Designing an antibody Fv against a Persephonella phage-related protein

The target was a phage-related protein from Persephonella, possibly just one domain of it. The site combined a helical face, neighbouring strands and a loop rich in charged residues.

Target sequence: MAEILVLTDDKVYRLYILDSVVKDIDKLKDKRSIKSIKIGIGRLAERIPNKPEQWESIKGCENLFELKIKPYRLACYVKGMDILILHIWRVQKNMSKQKRVDIEKACRIAKEVKDEFEKLVRGI

Starting antibody: VH: EVQLQQSGPELVKPGASVKISCKASGYTFTYFYINWMKQSPEKSLEWIGEIYAGNGVTTDNQKFKAKATLTVDKSSSTAYMQLKSLTSEDSAVYYCARGTGYYWGQGTSVTVSS VL: DIVLTQSPASLAVSLGQRATISCRASESVKGALSAYLQWYQQKPGQPPKVLIYAADILESGVPARFSGSGSGTDFSLNIHPVEEDDIAMYFCQQNVNRRITFGGGTKLEIK

Backbone model:
């Protein structure tokens, strides 16, 4: 099972990430993209975006949202002020089937880690 | 917006104790850590310790464990640091900060003179 | 504890020129996604103010003439172009495992 790591707990939102997502980000070879992802995560710690082109609920998956950092998407499980980043994928042109697969994977991961995550944030 | 208001300057004799307050406003106090720092006259900064305002659990720098005691009062959104058995080496400006230092109090000058 | 060594201790730079401040850590400050390294500016009579977090990410509201770089143990703060408002002390800070230490500070002056 993937390990839940703390990213930041000293801004508005407390952010967490699965170690599998950290590994996926480290495998990106484009340093500009990696920096954009880090900036977007840093902004999420200050404020949840209020525009659907930046932040959107994932239908069919309770408390799961999509943070949009073009061309990437980050699945975020939200419980109050605590946000877990649990999946990352690249959006490819004309590949709506791939988006559905990644959304279904994010939902499955969320169900698998929900209880552990909620126990962790309850102790804070 | 976010503010940390510290208590005023202290001029005290060796051996005394002081209790510095840090009143938080503009955010949910119990969701964040409060860190305390000492800044010597030579400008060096040292971390004293942290306290989670939600449950009062502390993590201390071993150097300050016998010197400083950290507490919180949730009902008044106030963190406290008590410094005991003061010596001239304790003369400094003391800061509270939310988290690792995104918001700081204005500082509290403590002067220990014989 | 992780020791942060800043250099230089004092720096005089002409207006419009570049100032570079170094911070070296005694061991890696790499975190899960980013380095746990912050840069602060402190003007006389004021508390420190964060400029850079995660080694190279500019804090909101901080002018773009400030930038950070580095990884692992070696980090730099860059100011270009230097303006009169930049006269201050500058500190690096690490917070690995929530245990904070600071560099010794660098005083920036305009010559």
């Amino acid at each position: 099972m993937a390990e839940i790591l703390v990213l930041t707990d000293d801004k508005v939102y407390r952010l967490y990430i699965l170690d599998s997502v950290v590994k996926d980000i480290d495998k990106l070879k484009d340093k500009r993209s990696i920096k954009s992802i880090k900036i977007g995560i840093g902004r999420l710690a200050e404020r949840i975006p209020n525009k659907p082109e930046q932040w959107e609920s994932i239908k069919g998956c309770e408390n799961l949202f999509e943070l949009k950092i073009k061309p990437y998407r980050l699945a975020c499980y939200v419980k109050g002020m605590d946000i877990l980043i649990l999946h990352i994928w690249r959006v490819q042109k004309n590949m709506s089937k791939q988006k559905r697969v990644d959304i279904e994977k994010a939902c499955r991961i969320a169900k698998e880690v929900k209880d552990e995550f909620e126990k962790l944030v309850r102790g804070i | 917006e976010v503010q940390l208001q510290q208590s005023g300057p202290e001029l005290v004799k060796p051996g005394a104790s002081v209790k510095i307050s840090c009143k938080a406003s503009g955010y949910t106090f119990t969701y964040f850590y409060i860190n305390w720092m000492k800044q010597s006259p030579e400008k060096s900064l040292e971390w004293i310790g942290e306290i989670y305002a939600g449950n009062g659990v502390t993590t201390d720098n071993q150097k300050f464990k016998a010197k400083a005691t950290l507490t919180v009062d949730k009902s008044s959104s106030t963190a406290y640091m008590q410094l005991k058995s003061l010596t001239s080496e304790d003369s400094a400006v003391y800061y509270c900060a939310r988290g690792t230092g995104y918001y700081w109090g204005q500082g509290t000058s403590v002067t220990v003179s014989s | 504890d992780i020791v942060l060594t800043q250099s230089p201790a004092s720096l005089a730079v002409s207006l419009g020129q570049r100032a570079t401040i170094s911070c070296r850590a005694s061991e890696s400050v790499k975190g899960a996604l980013s380095a746990y390294l912050q840069w602060y500016q402190q003007k006389p009579g004021q508390p420190p103010k964060v400029l850079i977090y995660a080694a190279d990410i500019l804090e909101s509201g901080v002018p773009a003439r400030f930038s950070g770089s580095g990884s692992g143990t070696d980090f730099s703060l860059n100011i270009h172009p230097v303006e009169e408002d930049d006269i201050a002390m500058y500190f690096c800070q690490q917070n690995v495992n929530r245990r904070i230490t600071f560099g010794g500070g660098t005083k920036l002056e305009i010559k």

Antibody residues are marked HC (heavy chain) or LC (light chain), and all others belong to the target. Numbering runs sequentially along each chain. All structures and binding effects described here came from a prediction model, and none from an experiment.

In the starting design, the heavy chain covered the loop containing Asp9, Asp10 and Lys11, while the light chain lay against the helical residues Ile25, Lys38 and Ile39. Each mutant added one swap to the best design so far and was compared with it.

Mutant 1. Following HC R98E, predicted binding was greatly reduced. HC Arg98, at the base of CDR-H3, had only grazed Asp10, Lys11 and Val12, yet with glutamate there the model found no reliable arrangement of the complex. A negative charge near Asp10 may have been unwelcome, or the arginine may have supported the shape of its own loop.

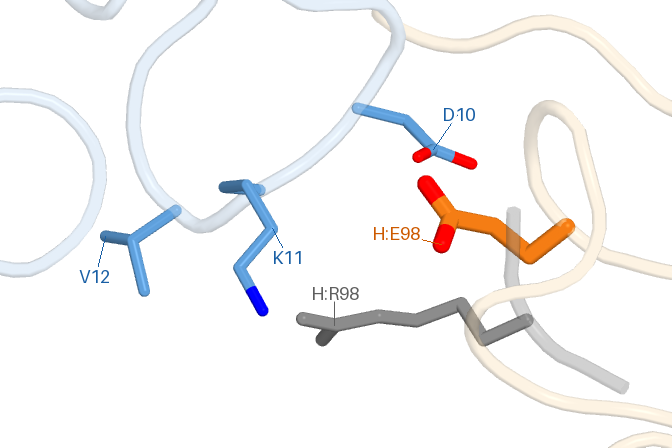
HC R98E near target Asp10, Lys11 and Val12, with the old side chain in gray, the new one in orange and target residues in blue. Dashes in these pictures mark polar contacts in a single prediction; the text goes by what most predictions agree on, which may be fewer bonds.

Mutant 2. With LC E59Q present, the modelled hold on the target tightened greatly. In CDR-L2, LC Glu59 had formed a salt bridge with Lys11 but also sat close to the negative Glu46. Glutamine, similar in shape but neutral, made little contact with either. Elsewhere, HC Tyr52 gained a hydrogen bond to Arg14, and HC Arg98 gained one to the Asp10 backbone. Relieving the repulsion was probably worth more than the salt bridge, and the swap was kept.

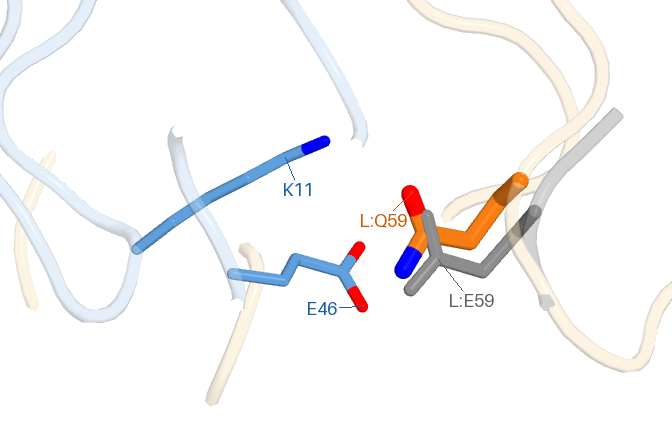
LC E59Q with target Lys11 and Glu46.

Mutant 3. Per the model, binding after LC L33I moved downward. LC Leu33, in CDR-L1, had rested against Ile25 and Lys38 and hydrogen-bonded to Lys38 through its backbone. Isoleucine added contacts with Val22 and Ile41 but lost that bond, although LC Ala32 picked up a similar one. Isoleucine branches closer to the backbone than leucine, which may have made the fit less comfortable.

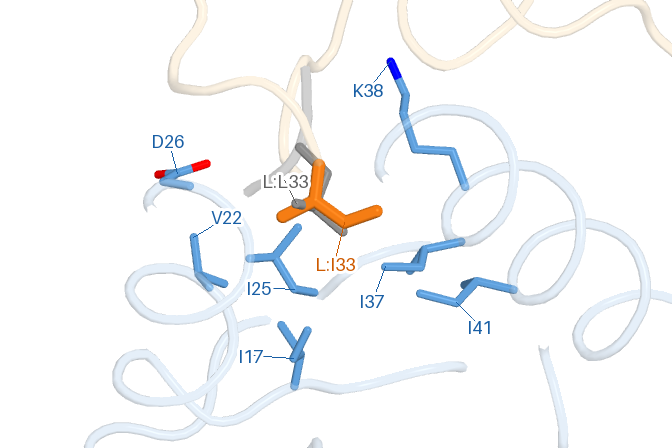
LC L33I among target Val22, Ile25, Lys38 and Ile41.

Mutant 4. Following HC Y102S, predicted binding was essentially unaltered. The CDR-H3 tyrosine had lain against Asp10 and Lys11, whereas serine hydrogen-bonded to both. These polar contacts appeared to make up for the missing ring, but with no net gain the tyrosine stayed.

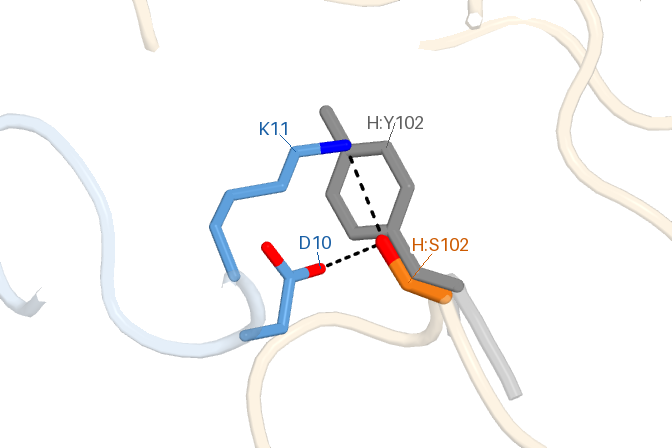
HC Y102S with target Asp10 and Lys11.

Mutant 5. With LC L33F in place, the computed hold loosened sharply. Phenylalanine kept leucine's contacts with Ile25 and Lys38 and also reached Leu7, Val22 and Ile41. However, its backbone bond to Lys38 disappeared, as did the bonds from HC Tyr52 to Arg14 and from LC Tyr36 to the Val6 backbone. As with isoleucine, touching more residues did not help, suggesting that leucine's particular shape suited this greasy patch.

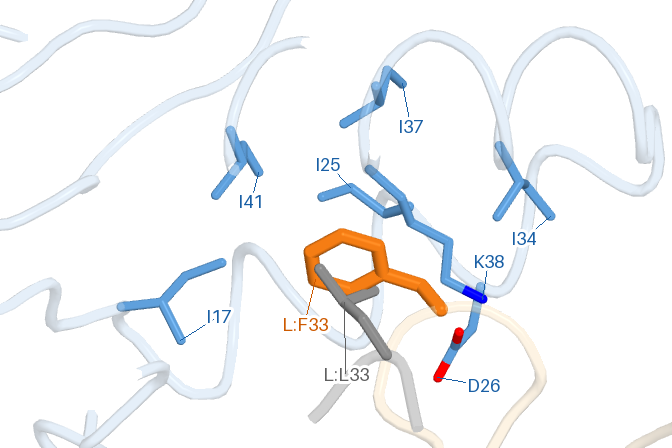
LC L33F among target Ile25, Lys38 and Ile41.

Mutant 6. Per the model, LC Y53H sent binding steeply downward. LC Tyr53, a framework residue, had lain against Gly42, and histidine left no dependable docked structure to inspect. Glycine exposes a flat stretch of helix, which the larger tyrosine ring may have covered better.

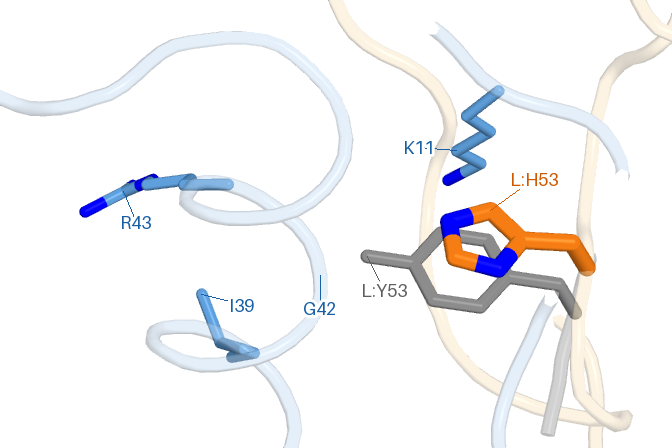
LC Y53H near target Lys11, Ile39, Gly42 and Arg43.

Mutant 7. Following HC Y102D, predicted binding was much reduced. In place of tyrosine's packing against Asp10 and Lys11, aspartate made a salt bridge with Lys11 but came close to Glu46. HC Tyr52 also lost its hydrogen bonds to Arg14 and the Ile124 backbone. This echoed LC Glu59: an acid drawn to Lys11 seemed to pay heavily for approaching Glu46.

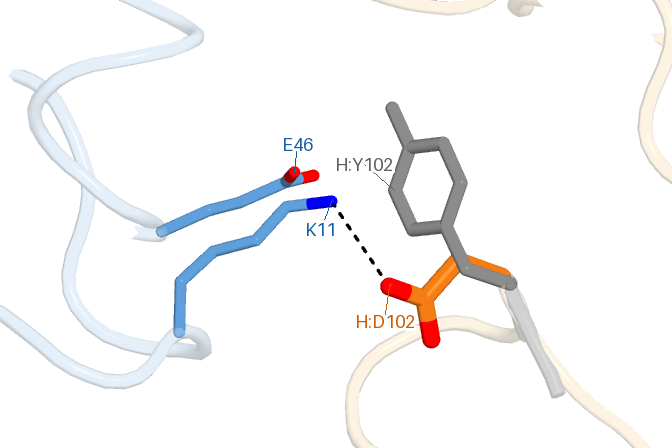
HC Y102D with target Lys11 and Glu46, the old binder laid onto the new pose.

Mutant 8. Once HC G99M was present, the predicted hold loosened greatly. The CDR-H3 glycine had just brushed Asp10, and with methionine the model could not place the antibody convincingly. The loop may have lacked room for a side chain, or needed a backbone conformation that glycine adopts easily.

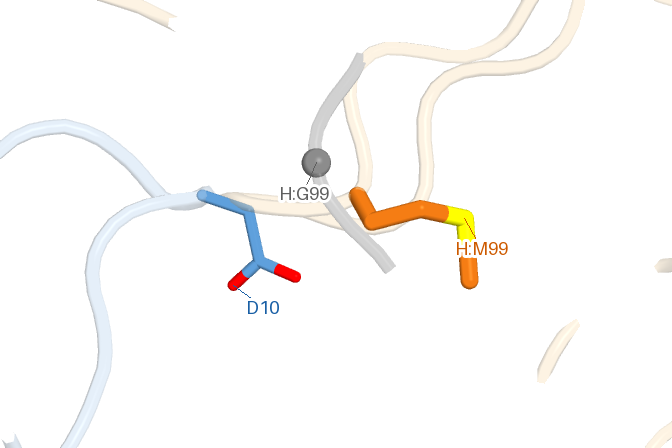
HC G99M near target Asp10, the variant laid onto the earlier design's pose.

Mutant 9. Per the model, binding after LC I57W fell a long way. LC Ile57, in CDR-L2, had nestled against Lys35, Lys38 and Ile39. Tryptophan kept only Lys38 of these and reached Gly42 instead, while LC Leu33 lost its packing against Lys38. The bulky ring probably fitted poorly and shifted the neighbouring contacts.

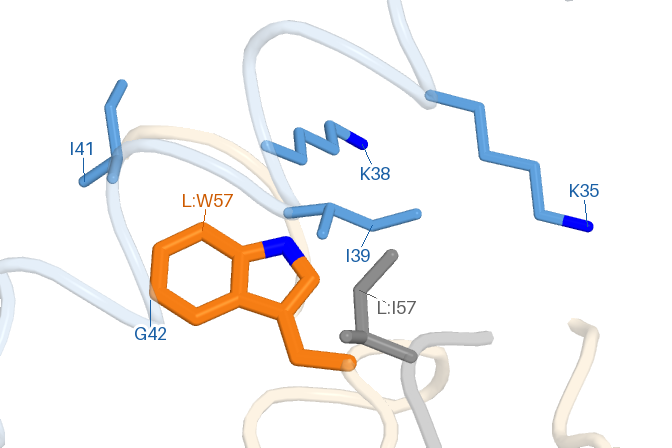
LC I57W beside target Lys35, Lys38, Ile39 and Gly42.

Mutant 10. Following LC I57V, predicted binding was reduced. Valine, one carbon smaller, still touched Ile39 but no longer reached Lys35 or Lys38, and LC Leu33 lost its backbone bond to Lys38. Lysine's long carbon stem offers a nonpolar surface, and isoleucine appeared better sized for it than either valine or tryptophan.

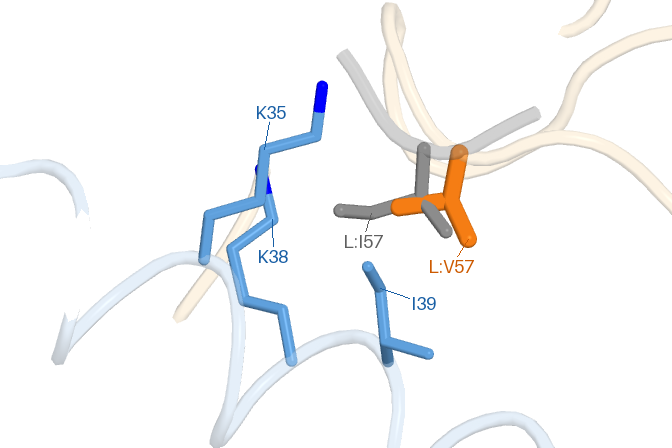
LC I57V beside target Lys35, Lys38 and Ile39.

Mutant 11. With LC G31K present, the modelled hold tightened. Neither glycine nor lysine made lasting contact with the target from this CDR-L1 position, although nearby LC Leu33 gained packing against Val22. The contacts did not really explain the gain, which may have come from a less flexible loop. The swap was carried forward.

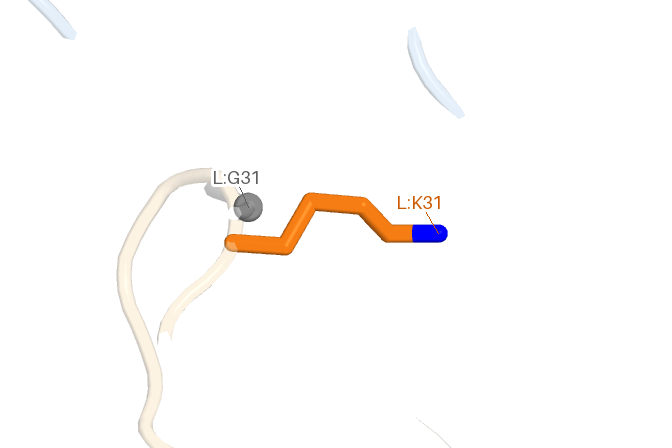
LC G31K, with no target residue close enough to be drawn.

Mutant 12. Per the model, binding after HC Y102Q dropped steeply. Tyrosine had packed against Asp10 and Lys11, but glutamine yielded no trustworthy complex, so the cause remained unclear. Since serine had been tolerated and glutamine is neutral, neither the missing ring nor charge alone could account for all the results at this position.

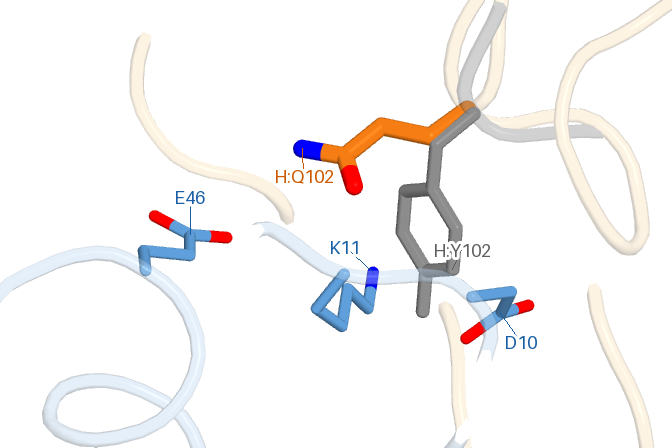
HC Y102Q near target Asp10, Lys11 and Glu46.

Mutant 13. Following LC Y36L, predicted binding was greatly reduced. The CDR-L1 tyrosine had hydrogen-bonded to the backbone of Leu7, on a target strand. Leucine, shorter and without a hydroxyl, hardly met that residue. The bonds from LC Asp56 to Lys35 and from LC Gln59 to Glu46 also vanished, suggesting that the tyrosine had helped seat the light chain.

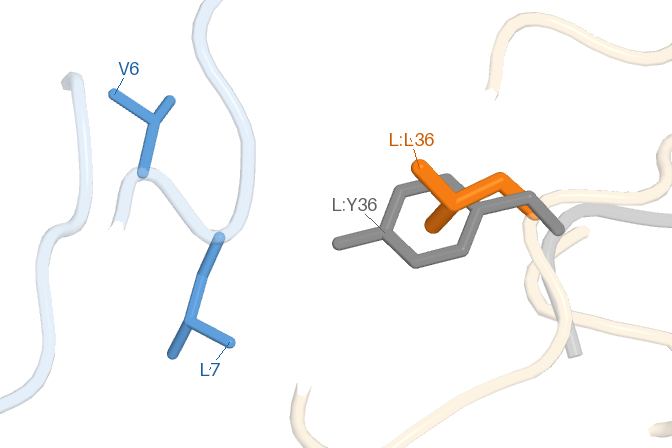
LC Y36L with target Val6 and Leu7.

Mutant 14. With LC A35W in place, the computed hold tightened. The CDR-L1 alanine had made no steady contact, whereas tryptophan packed against Leu7, Lys38, Ile41 and Gly42 and hydrogen-bonded to Thr8. Its ring apparently filled unused space between strand and helix. Meanwhile, hydrogen bonding to Asp10 passed from HC Thr100 to the backbones of HC Gly101 and HC Tyr102. This became the best design so far.

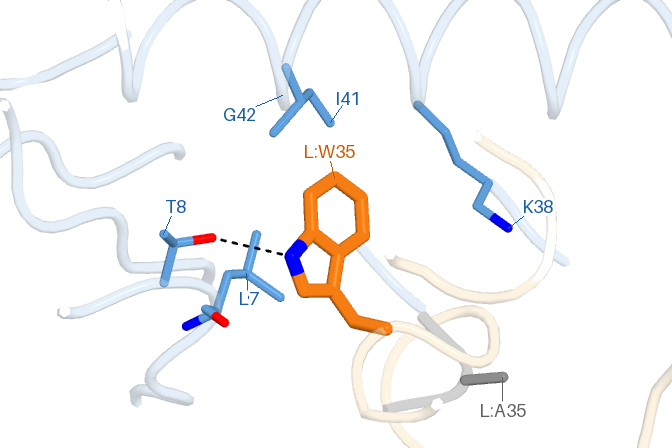
LC A35W among target Leu7, Thr8, Lys38, Ile41 and Gly42, the old binder laid onto the new pose.

Mutant 15. Per the model, binding after HC Y103I moved neither up nor down to any real degree. This tyrosine, at the end of CDR-H3, had only skimmed Asp10, and isoleucine made no persistent contact. Nearby contacts reshuffled, but the position seemed peripheral, and the swap was not kept.

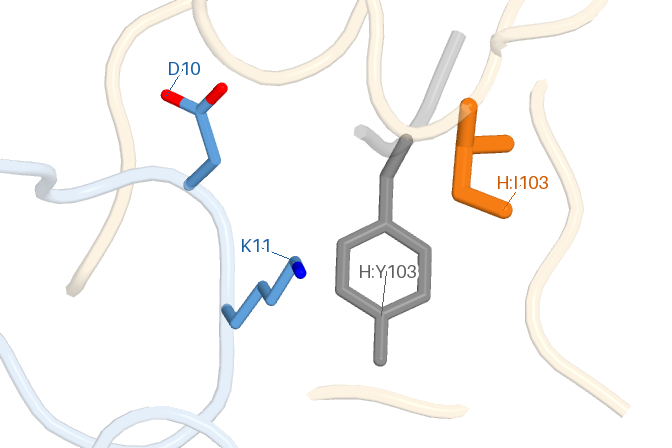
HC Y103I near target Asp10 and Lys11.

The best design overall was mutant 14, carrying LC G31K+A35W+E59Q. It was predicted to bind far better than the starting antibody, with a confidently modelled interface.

Final antibody: VH: EVQLQQSGPELVKPGASVKISCKASGYTFTYFYINWMKQSPEKSLEWIGEIYAGNGVTTDNQKFKAKATLTVDKSSSTAYMQLKSLTSEDSAVYYCARGTGYYWGQGTSVTVSS VL: DIVLTQSPASLAVSLGQRATISCRASESVKKALSWYLQWYQQKPGQPPKVLIYAADILQSGVPARFSGSGSGTDFSLNIHPVEEDDIAMYFCQQNVNRRITFGGGTKLEIK

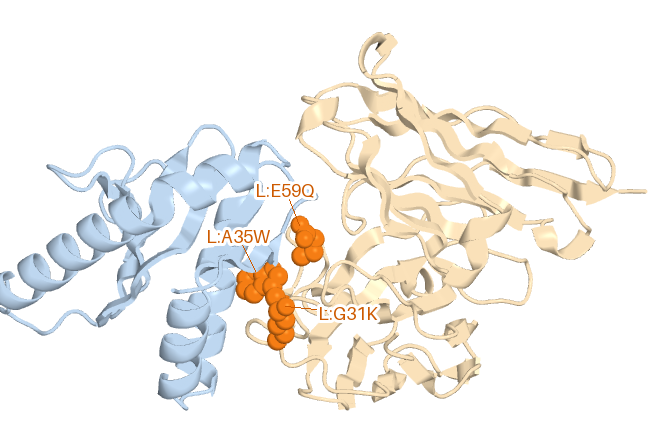
The whole final complex, with the target in pale blue, the binder in pale orange and side chains that differ from the start as orange spheres.

On the helices and strands, the predictions favored side chains matched to the available space: leucine at LC 33 against Val22, Ile25 and Lys38, tryptophan at LC 35 between Leu7 and Ile41, and isoleucine at LC 57 against Lys38 and Ile39. They also favored tyrosine at LC 36, bonding to the strand backbone at Val6 or Leu7, and at LC 53, covering Gly42. Lysine at LC 31 helped without a steady contact of its own.

Around the charged loop, the predictions favored arginine at HC 98, glycine at HC 99, and tyrosine or serine at HC 102. At LC 59 they preferred neutral glutamine, which in the final model hydrogen-bonded to both Lys11 and Glu46. Salt bridges from LC Asp56 to Lys38 and from LC Arg98 to Asp9 were also present, though neither was probed by a swap.

The changes to avoid, by these predictions, were acids near Glu46 or at HC 98, glutamine at HC 102, and bulky replacements at LC 33, LC 57 or HC 99, where the original residue already seemed to fit.